User: My target is a SnoaL-like domain-containing protein, and my binder is a nanobody.

Target: MTMTMPGPIAKYFAADRTGGEAFADCFAETAIVRDEGQVHEGRAAILRWKSGASAKYSYTSEPFAIEQDGEKTIVLSHLTGNFPGSPIDLRYAFTLEGDRIARLEIGS

Starting binder: QLQLVESGGGLVQAGGSMRLSCAASRNVDSMLVGWHRQAPGKQRELVAKIYGDKIYYADSVKGRFTISRDNTKNTVYLQMNSLKVEDTAVYYCAALIVINMKAYWGQGTQVTVSS

In silico complex, binder last:
């Protein structure tokens, strides 16, 4: 990874596979994650949402583009692994407050 | 908590058409939904997938198969045209919540293409 990202976003991708406290620490206390039909509000809800998955699949996430869109930071990432439908490109729309993620939307 | 039920499989002659349905117990619009198949003695393979507006087909089915969805029915379809004996397999629907890698699989539906 040679692409420069803001600190909390870099932390997000570093903690993405492991989840747990490091993952939750990327977010503001009142942060919101939207996954296109569900809204998860607060670190506890975000952690529960993230930790609901079995560790059945291994994958890598390779951010390959970053751009600013108004107040949002957009990161595109390649995910490759043994999950059904691999590989896939994801679009992450981050809104930061200070050194924390205040909002995250993930989609295609 | 998400159940997927495939239907529409059966016996068809080569050159024929068949439509598979994957009925979901709740909305799957935000998920990576795909059709996979497993022929006897082979590994399961991705046939087609849909995620948002993005669609993918395996080379072996391009131009013959079409994936689509009807969000009002929580159903994803696989239209299979110009079927070949080589398409004979159990077809599985899968839905993945990409952000946490939680996958749900149906039990599969048999498609048999006779010459």
């Amino acid at each position: 990874m040679t692409m420069t990202m803001p600190g909390p976003i870099a932390k997000y991708f570093a903690a993405d596979r492991t989840g747990g406290e490091a993952f939750a620490d990327c977010f503001a206390e009142t942060a919101i994650v939207r996954d296109e039909g569900q809204v998860h509000e607060g670190r506890a809800a975000i952690l529960r949402w993230k930790s609901g998955a079995s560790a059945k699949y291994s994958y890598t996430s390779e951010p390959f583009a970053i751009e600013q869109d108004g107040e949002k930071t957009i990161v595109l990432s390649h995910l490759t692994g043994n999950f059904p439908g691999s590989p896939i490109d994801l679009r992450y729309a981050f809104t930061l407050e200070g050194d924390r993620i205040a909002r995250l939307e993930i989609g295609s | 908590q998400l159940q997927l039920v495939e239907s529409g499989g059966g016996l068809v002659q080569a050159g024929g058409s068949m439509r598979l349905s994957c009925a979901a117990s709740r909305n799957v619009d935000s998920m990576l939904v795909g059709w996979h198949r497993q022929a006897p003695g082979k590994q399961r393979e991705l046939v087609a997938k849909i995620y948002g507006d993005k669609i993918y087909y395996a080379d072996s089915v391009k131009g013959r198969f079409t994936i689509s969805r009807d969000n009002t029915k929580n159903t994803v379809y696989l239209q299979m045209n110009s079927l070949k004996v080589e398409d004979t397999a159990v077809y599985y629907c899968a839905a993945l919540i990409v952000i946490n890698m939680k996958a749900y699989w149906g039990q599969g539906t048999q498609v048999t293409v006779s010459s």

What is the site like?

Reply: It spans strands bearing target D35, L90 and I106, a helix bearing W49, and loops bearing E36, Y57 and F83 to P87. The binder meets it with all three CDR loops and some framework. Numbering is sequential along each chain, with no antibody scheme. All structures and binding effects here are inferred by computation, not measured.

User: If K to R at position 102 is made, would you call the result a stronger or weaker binder?

Reply: Neither; predicted binding is comparable. Binder K102, in CDR3, only grazes target G52, and arginine keeps the charge without finding a lasting partner. The starting design remains the baseline, the best so far.

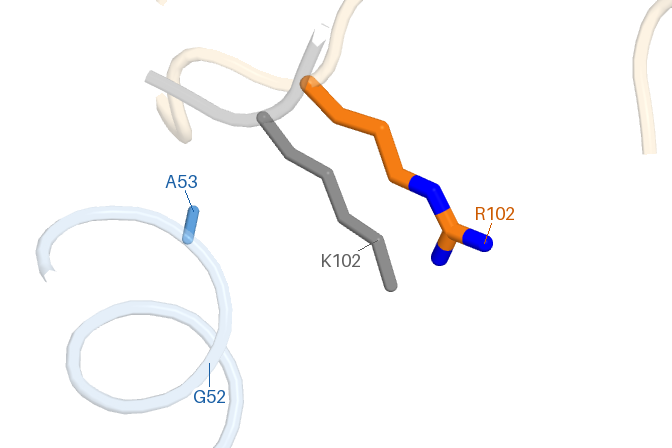
K to R at position 102 near target G52 and A53, with the old side chain gray, the new one orange and target residues blue. Each close-up shows one of several predicted models, with close polar atoms joined by dashes; the discussion ignores those that don't recur across predictions.

User: By your best estimate, does combining S to L at position 30, K to F at 49 and Y to F at 51 strengthen, weaken or preserve binding?

Reply: It weakens it greatly, by this estimate. In the baseline, binder S30 in CDR1 rests against target E36. In CDR2, K49 hydrogen-bonds to the backbone of target G85 and P87, and Y51 lies against target I88, L90, G107 and S108. Each swap removes a polar group, but the variant has no reliable bound structure to show which matters.

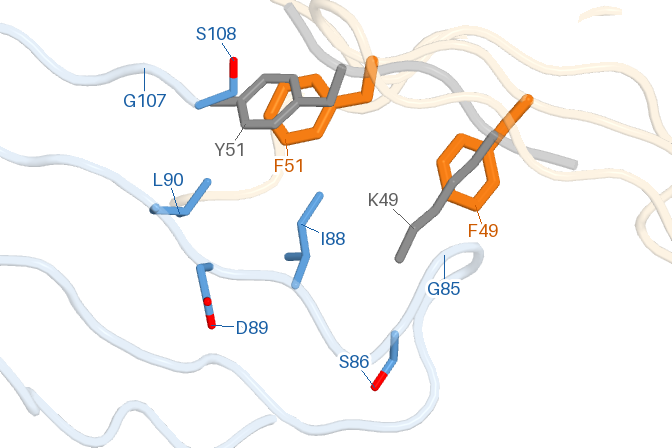
Y to F at position 51 and K to F at 49, near target G85, I88, L90 and S108.

User: Would Y to F at position 51, I to M at 99 and A to S at 103 hurt how this binder sticks?

Reply: No, they are predicted to help, and this becomes the baseline. In CDR3, the longer M99 keeps isoleucine's contacts with target W49 and I106 and also reaches V33 and D35. Binder S103 stays against target Y57 and P84, adding a hydrogen bond to Y57. Binder F51 slips off target I88, and binder S30 eases away from target E36. Extra reach and the new bond may explain the gain, but no swap is isolated.

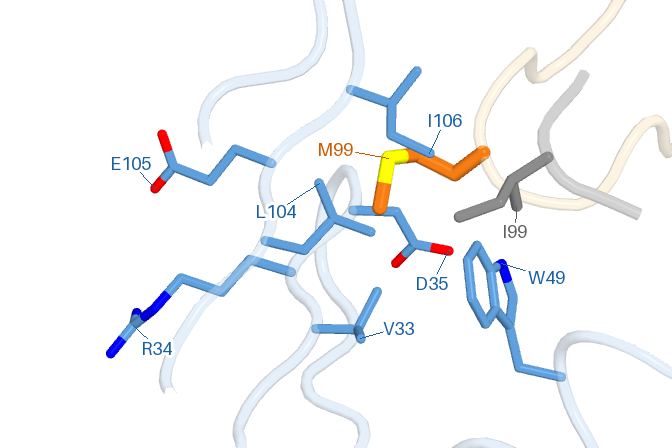
I to M at position 99, near target V33, D35, W49 and I106.

User: Does S to Y at position 30, with L to M at 32 and S to I at 103, improve binding?

Reply: No, it makes predicted binding much worse. Binder Y30 meets target E36, and M32 in CDR1 keeps leucine's contacts with target G85 and I88. However, isoleucine cannot make serine's hydrogen bond to target Y57. Binder R26 also loses its salt bridge to target E36, and binder L96 leaves target P84. These losses may outweigh the added packing.

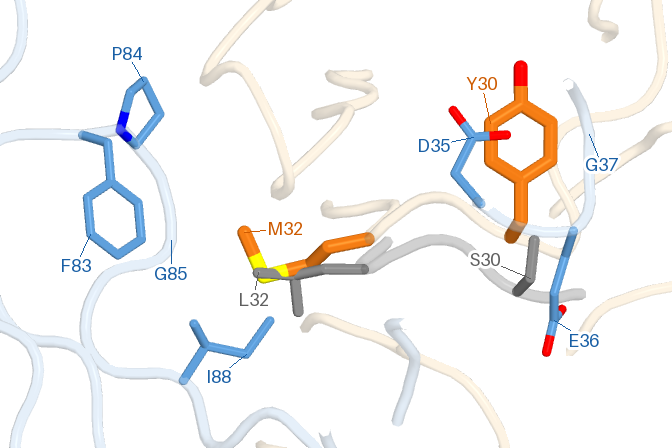
L to M at position 32 and S to Y at 30, near target E36, G85 and I88.

User: Is the variant with K to Y at position 49, G to N at 52 and V to K at 98 an improvement or a regression?

Reply: A large predicted regression, with no dependable placement on the target. Binder G52 only brushes target S108, but the other swaps remove the lysine that bonds to the target backbone and put a charge where binder V98 meets hydrophobic target L90. Either could be costly.

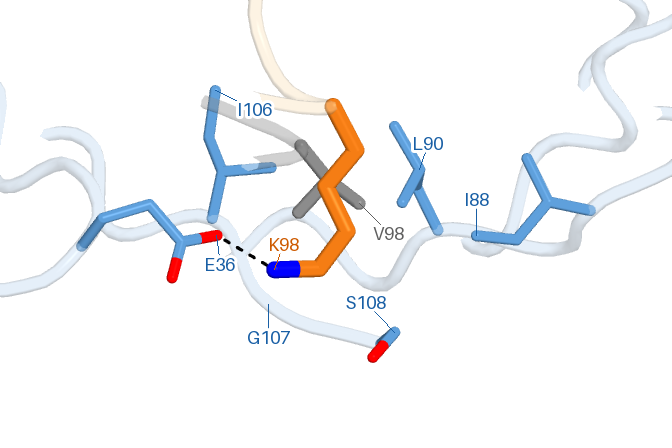
V to K at position 98, near target I88, L90 and I106.

User: Label the variant with L to V at position 32, V to Y at 98 and S to L at 103 as gain, loss or neutral.

Reply: A large predicted loss. It shortens the side chain touching target G85 and I88, adds bulk beside L90 and removes the hydroxyl that bonds to Y57. The complex is too uncertain to separate these effects.

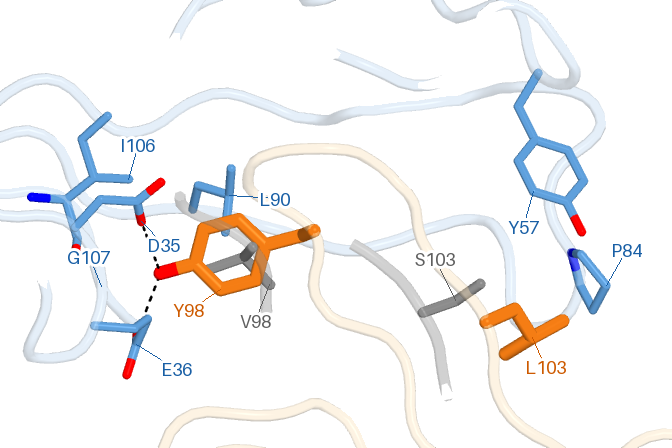
V to Y at position 98 and S to L at 103, near target Y57, P84 and L90.

User: With F to W at position 51, would you call the binder stronger or weaker?

Reply: Weaker, by prediction. Tryptophan keeps the contacts with target L90, G107 and S108 and adds I88. Despite some gains elsewhere, binder L32 loses target I88 and binder R26 loses its salt bridge. The larger ring may win its space at its neighbors' expense.

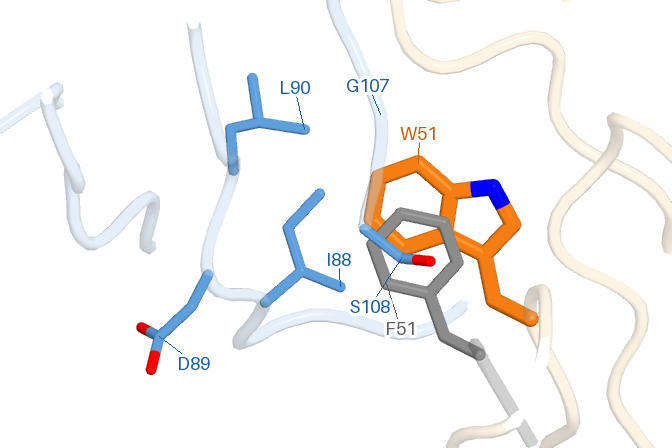
F to W at position 51, near target I88, L90, G107 and S108.

User: Could you estimate whether S to H at position 30 strengthens, weakens or preserves binding?

Reply: It preserves it, by this estimate. Histidine settles against target E36, which serine hardly reaches, but that touch seems to add little. The baseline keeps serine.

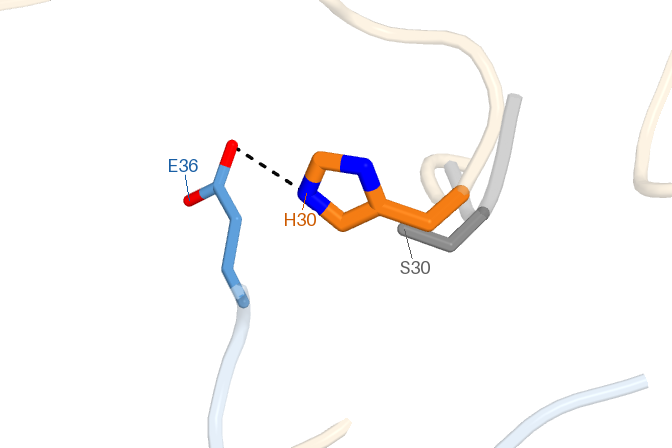
S to H at position 30, near target E36.

User: Would K to I at position 49 hurt binding?

Reply: Yes, it's predicted to hurt badly. Isoleucine touches target P84 but cannot replace lysine's hydrogen bonds to the backbone of target G85 and P87, and nearby packing shifts. This lone swap suggests that the loop's carbonyls want a long hydrogen-bond donor, which also fits the variants carrying phenylalanine or tyrosine here.

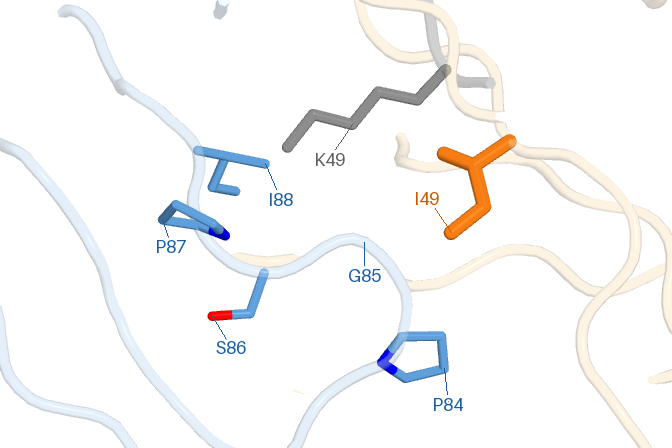
K to I at position 49, near target P84, G85 and P87.

User: Does M to L at position 99, with N to S at 100 and S to A at 103, improve binding?

Reply: No, it's predicted to be roughly neutral, so the baseline stands. Binder L99 keeps target W49 and I106 while trading V33 and D35 for Y59, L90 and Y92. Binder S100 hydrogen-bonds to target D35 and W49, where asparagine simply leans on W49. Meanwhile, alanine gives up the bond to target Y57, and binder R26 loses its salt bridge. Gains and losses may cancel.

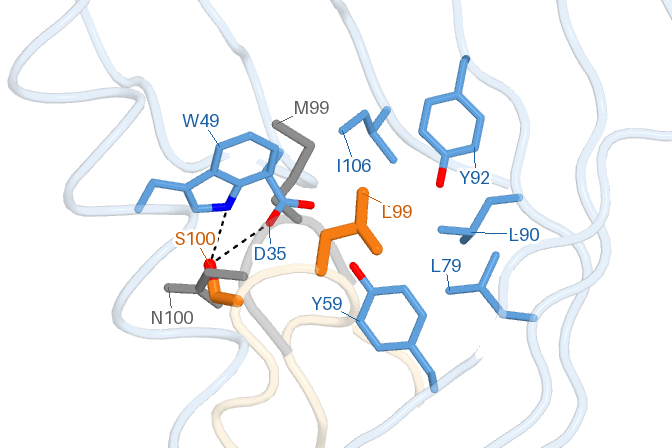
M to L at position 99 and N to S at 100, near target D35, W49, Y59 and Y92.

User: Is S to Y at position 30, with V to W at 98 and N to F at 100, an improvement or a regression over the baseline?

Reply: A steep regression in computed binding. Binder Y30 meets target E36, binder W98 extends from target L90 to I106, and binder F100 adds target Q38 and H40 to W49. Binder R26 loses its salt bridge, but it does so in the preceding neutral variant too, so the contacts don't explain a drop this large.

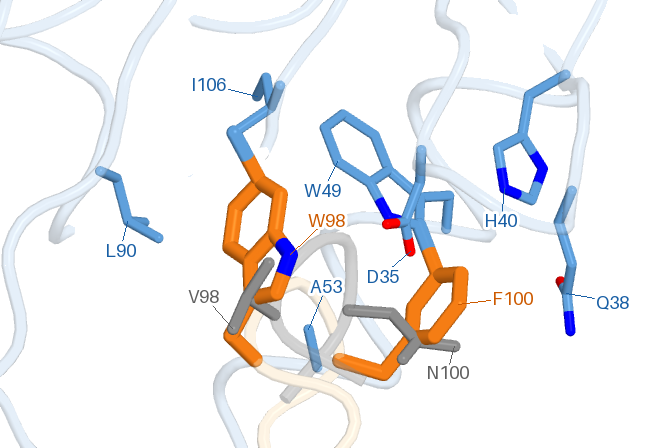
V to W at position 98 and N to F at 100, near target Q38, H40, W49 and L90.

User: Gain, loss or neutral: F to R at position 51, G to N at 52 and M to Y at 99?

Reply: A predicted loss. Arginine only skims the patch around target L90 and G107 that phenylalanine covers, and binder N52, like glycine, hardly makes contact. Binder Y99 leaves target V33 and D35 but gains L90 and Y92, plus hydrogen bonds to target K50 and G107. Losing the ring at binder position 51 may outweigh those additions.

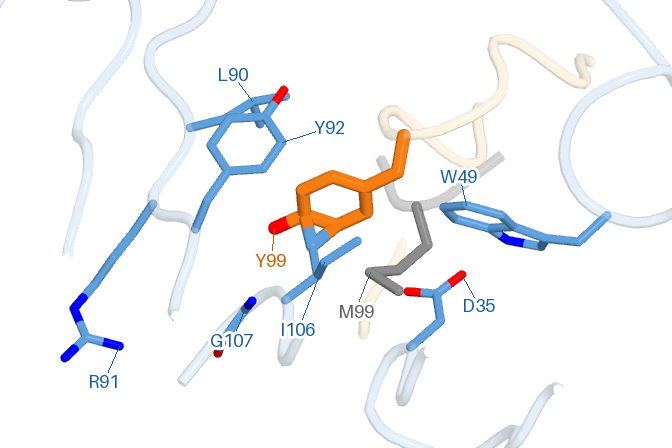
M to Y at position 99, near target W49, L90, Y92 and G107.

User: If I to S at position 97 is made, is the binder stronger or weaker?

Reply: Stronger, by prediction, making this the new baseline. Binder I97 in CDR3 has no stable target contact, whereas serine hydrogen-bonds to target D35 and E36. Binder Y104 now bonds to target E36 too, and binder M99 reaches target E105. A small hydroxyl-bearing residue seems to suit this acidic pair and may let neighbors approach.

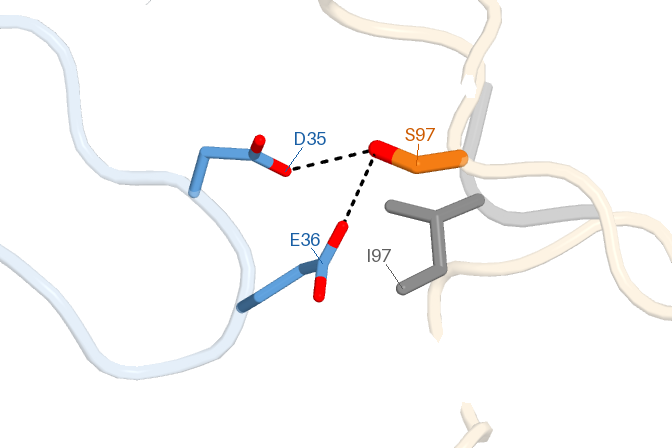
I to S at position 97, near target D35 and E36.

User: What is your best estimate for S to Y at position 97: does it strengthen, weaken or preserve binding?

Reply: It weakens it, by this estimate. Tyrosine lies against target D35 and E36 without serine's hydrogen bonds, and binder Y104 loses its hold on target E36. The ring probably carries the hydroxyl too far out, so serine stays.

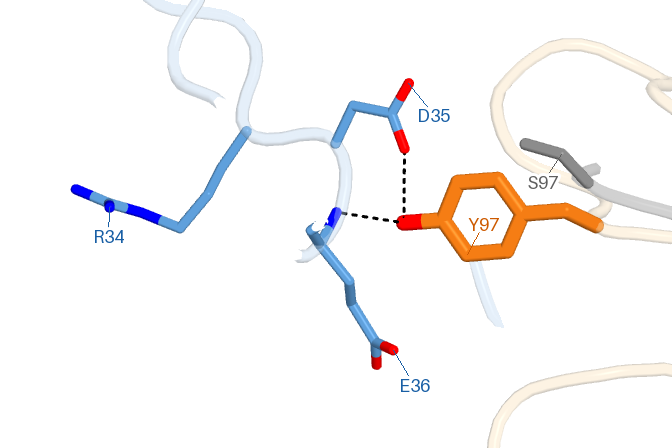
S to Y at position 97, near target R34, D35 and E36.

User: Would M to F at position 99, K to W at 102 and Y to N at 104 hurt how the binder sticks?

Reply: Yes, they're expected to hurt severely. Binder K102 has no regular partner, but the other swaps replace the flexible methionine beside target W49 and I106 and the tyrosine bonded to target E36. No trustworthy bound arrangement emerges, so the cause stays open.

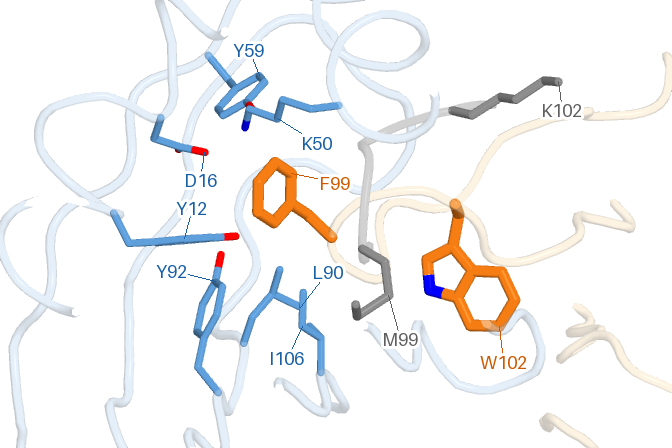
M to F at position 99 and K to W at 102, near target K50, Y59, Y92 and I106.

User: Does V to W at position 98, with N to V at 100 and K to I at 102, improve binding?

Reply: No, modelled binding is far worse. Binder W98 trades target I106 for I88 and bonds through its backbone to target E36. Binder V100 leaves target W49 for a backbone bond with target S54, which binder I102 just brushes. Binder S97 loses its bond to target D35, and binder R26 its salt bridge. Bulk at position 98 may displace the loop, though it never changes alone.

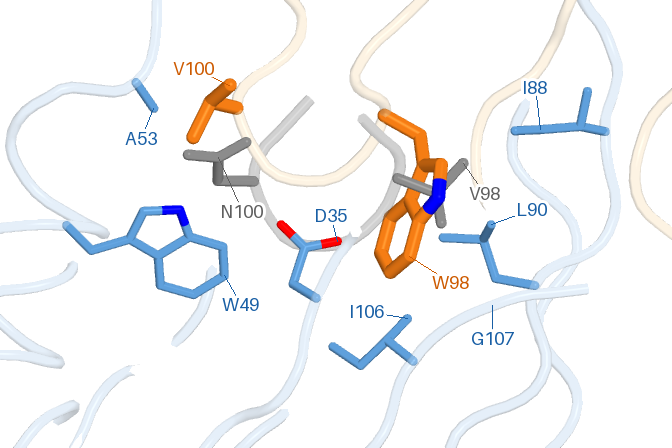
V to W at position 98 and N to V at 100, near target D35, W49, I88 and L90.

User: Is N to S at position 100 an improvement or a regression over the baseline?

Reply: A predicted improvement, and it is carried forward. Asparagine rests on target W49, while serine hydrogen-bonds to target D35, touches A53 and pairs backbone to backbone with S54. The smaller polar side chain probably lets CDR3 sit closer. Its earlier, neutral appearance involves two other swaps and a different baseline, either of which could mask a benefit.

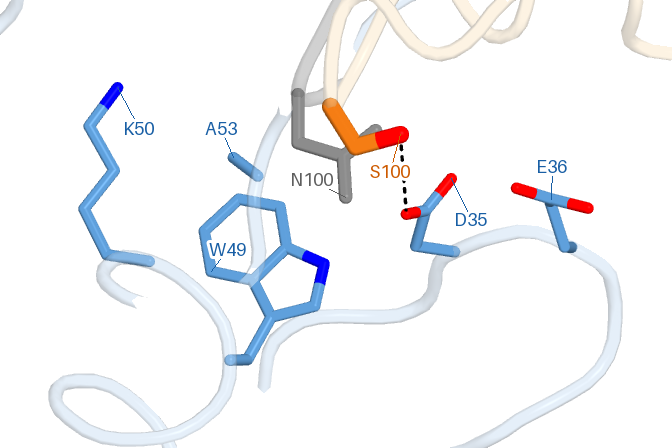
N to S at position 100, near target D35, W49 and A53.

User: Which design is best overall?

Reply: This last baseline, predicted to bind far better than the start, with a confidently modelled interface. It carries Y to F at position 51, I to S at 97, I to M at 99, N to S at 100 and A to S at 103.

Final binder: QLQLVESGGGLVQAGGSMRLSCAASRNVDSMLVGWHRQAPGKQRELVAKIFGDKIYYADSVKGRFTISRDNTKNTVYLQMNSLKVEDTAVYYCAALSVMSMKSYWGQGTQVTVSS

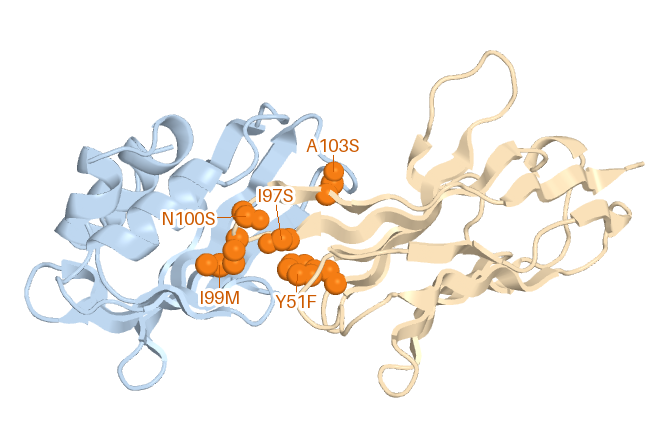
The final complex, with the target pale blue, the binder pale orange and side chains that differ from the start as orange spheres.

User: What does this target want from a binder?

Reply: The predictions favor well-placed hydrogen bonds around a hydrophobic center. Single swaps give the clearest support: binder K49 for the backbone of target G85 and P87, and serines at 97 and 100 for target D35. Binder R26 and Y104 engage target E36, and binder S103 bonds to target Y57.

For packing, they favor moderate sizes: binder F51 and V98 against target L90, and a flexible M99 against target W49 and I106, although F51, M99 and S103 earn their place only as a group. Binder L32, L96 and M101, with framework H36, L46 and W105, cradle target F83 to G85.

They disfavor replacing binder K49, tryptophan at 51 and tyrosine at 97. Combined swaps also caution against bulk or charge at 98 and large hydrophobic residues at 103. Extra contact from a bigger side chain is generally not favored when it costs existing polar bonds.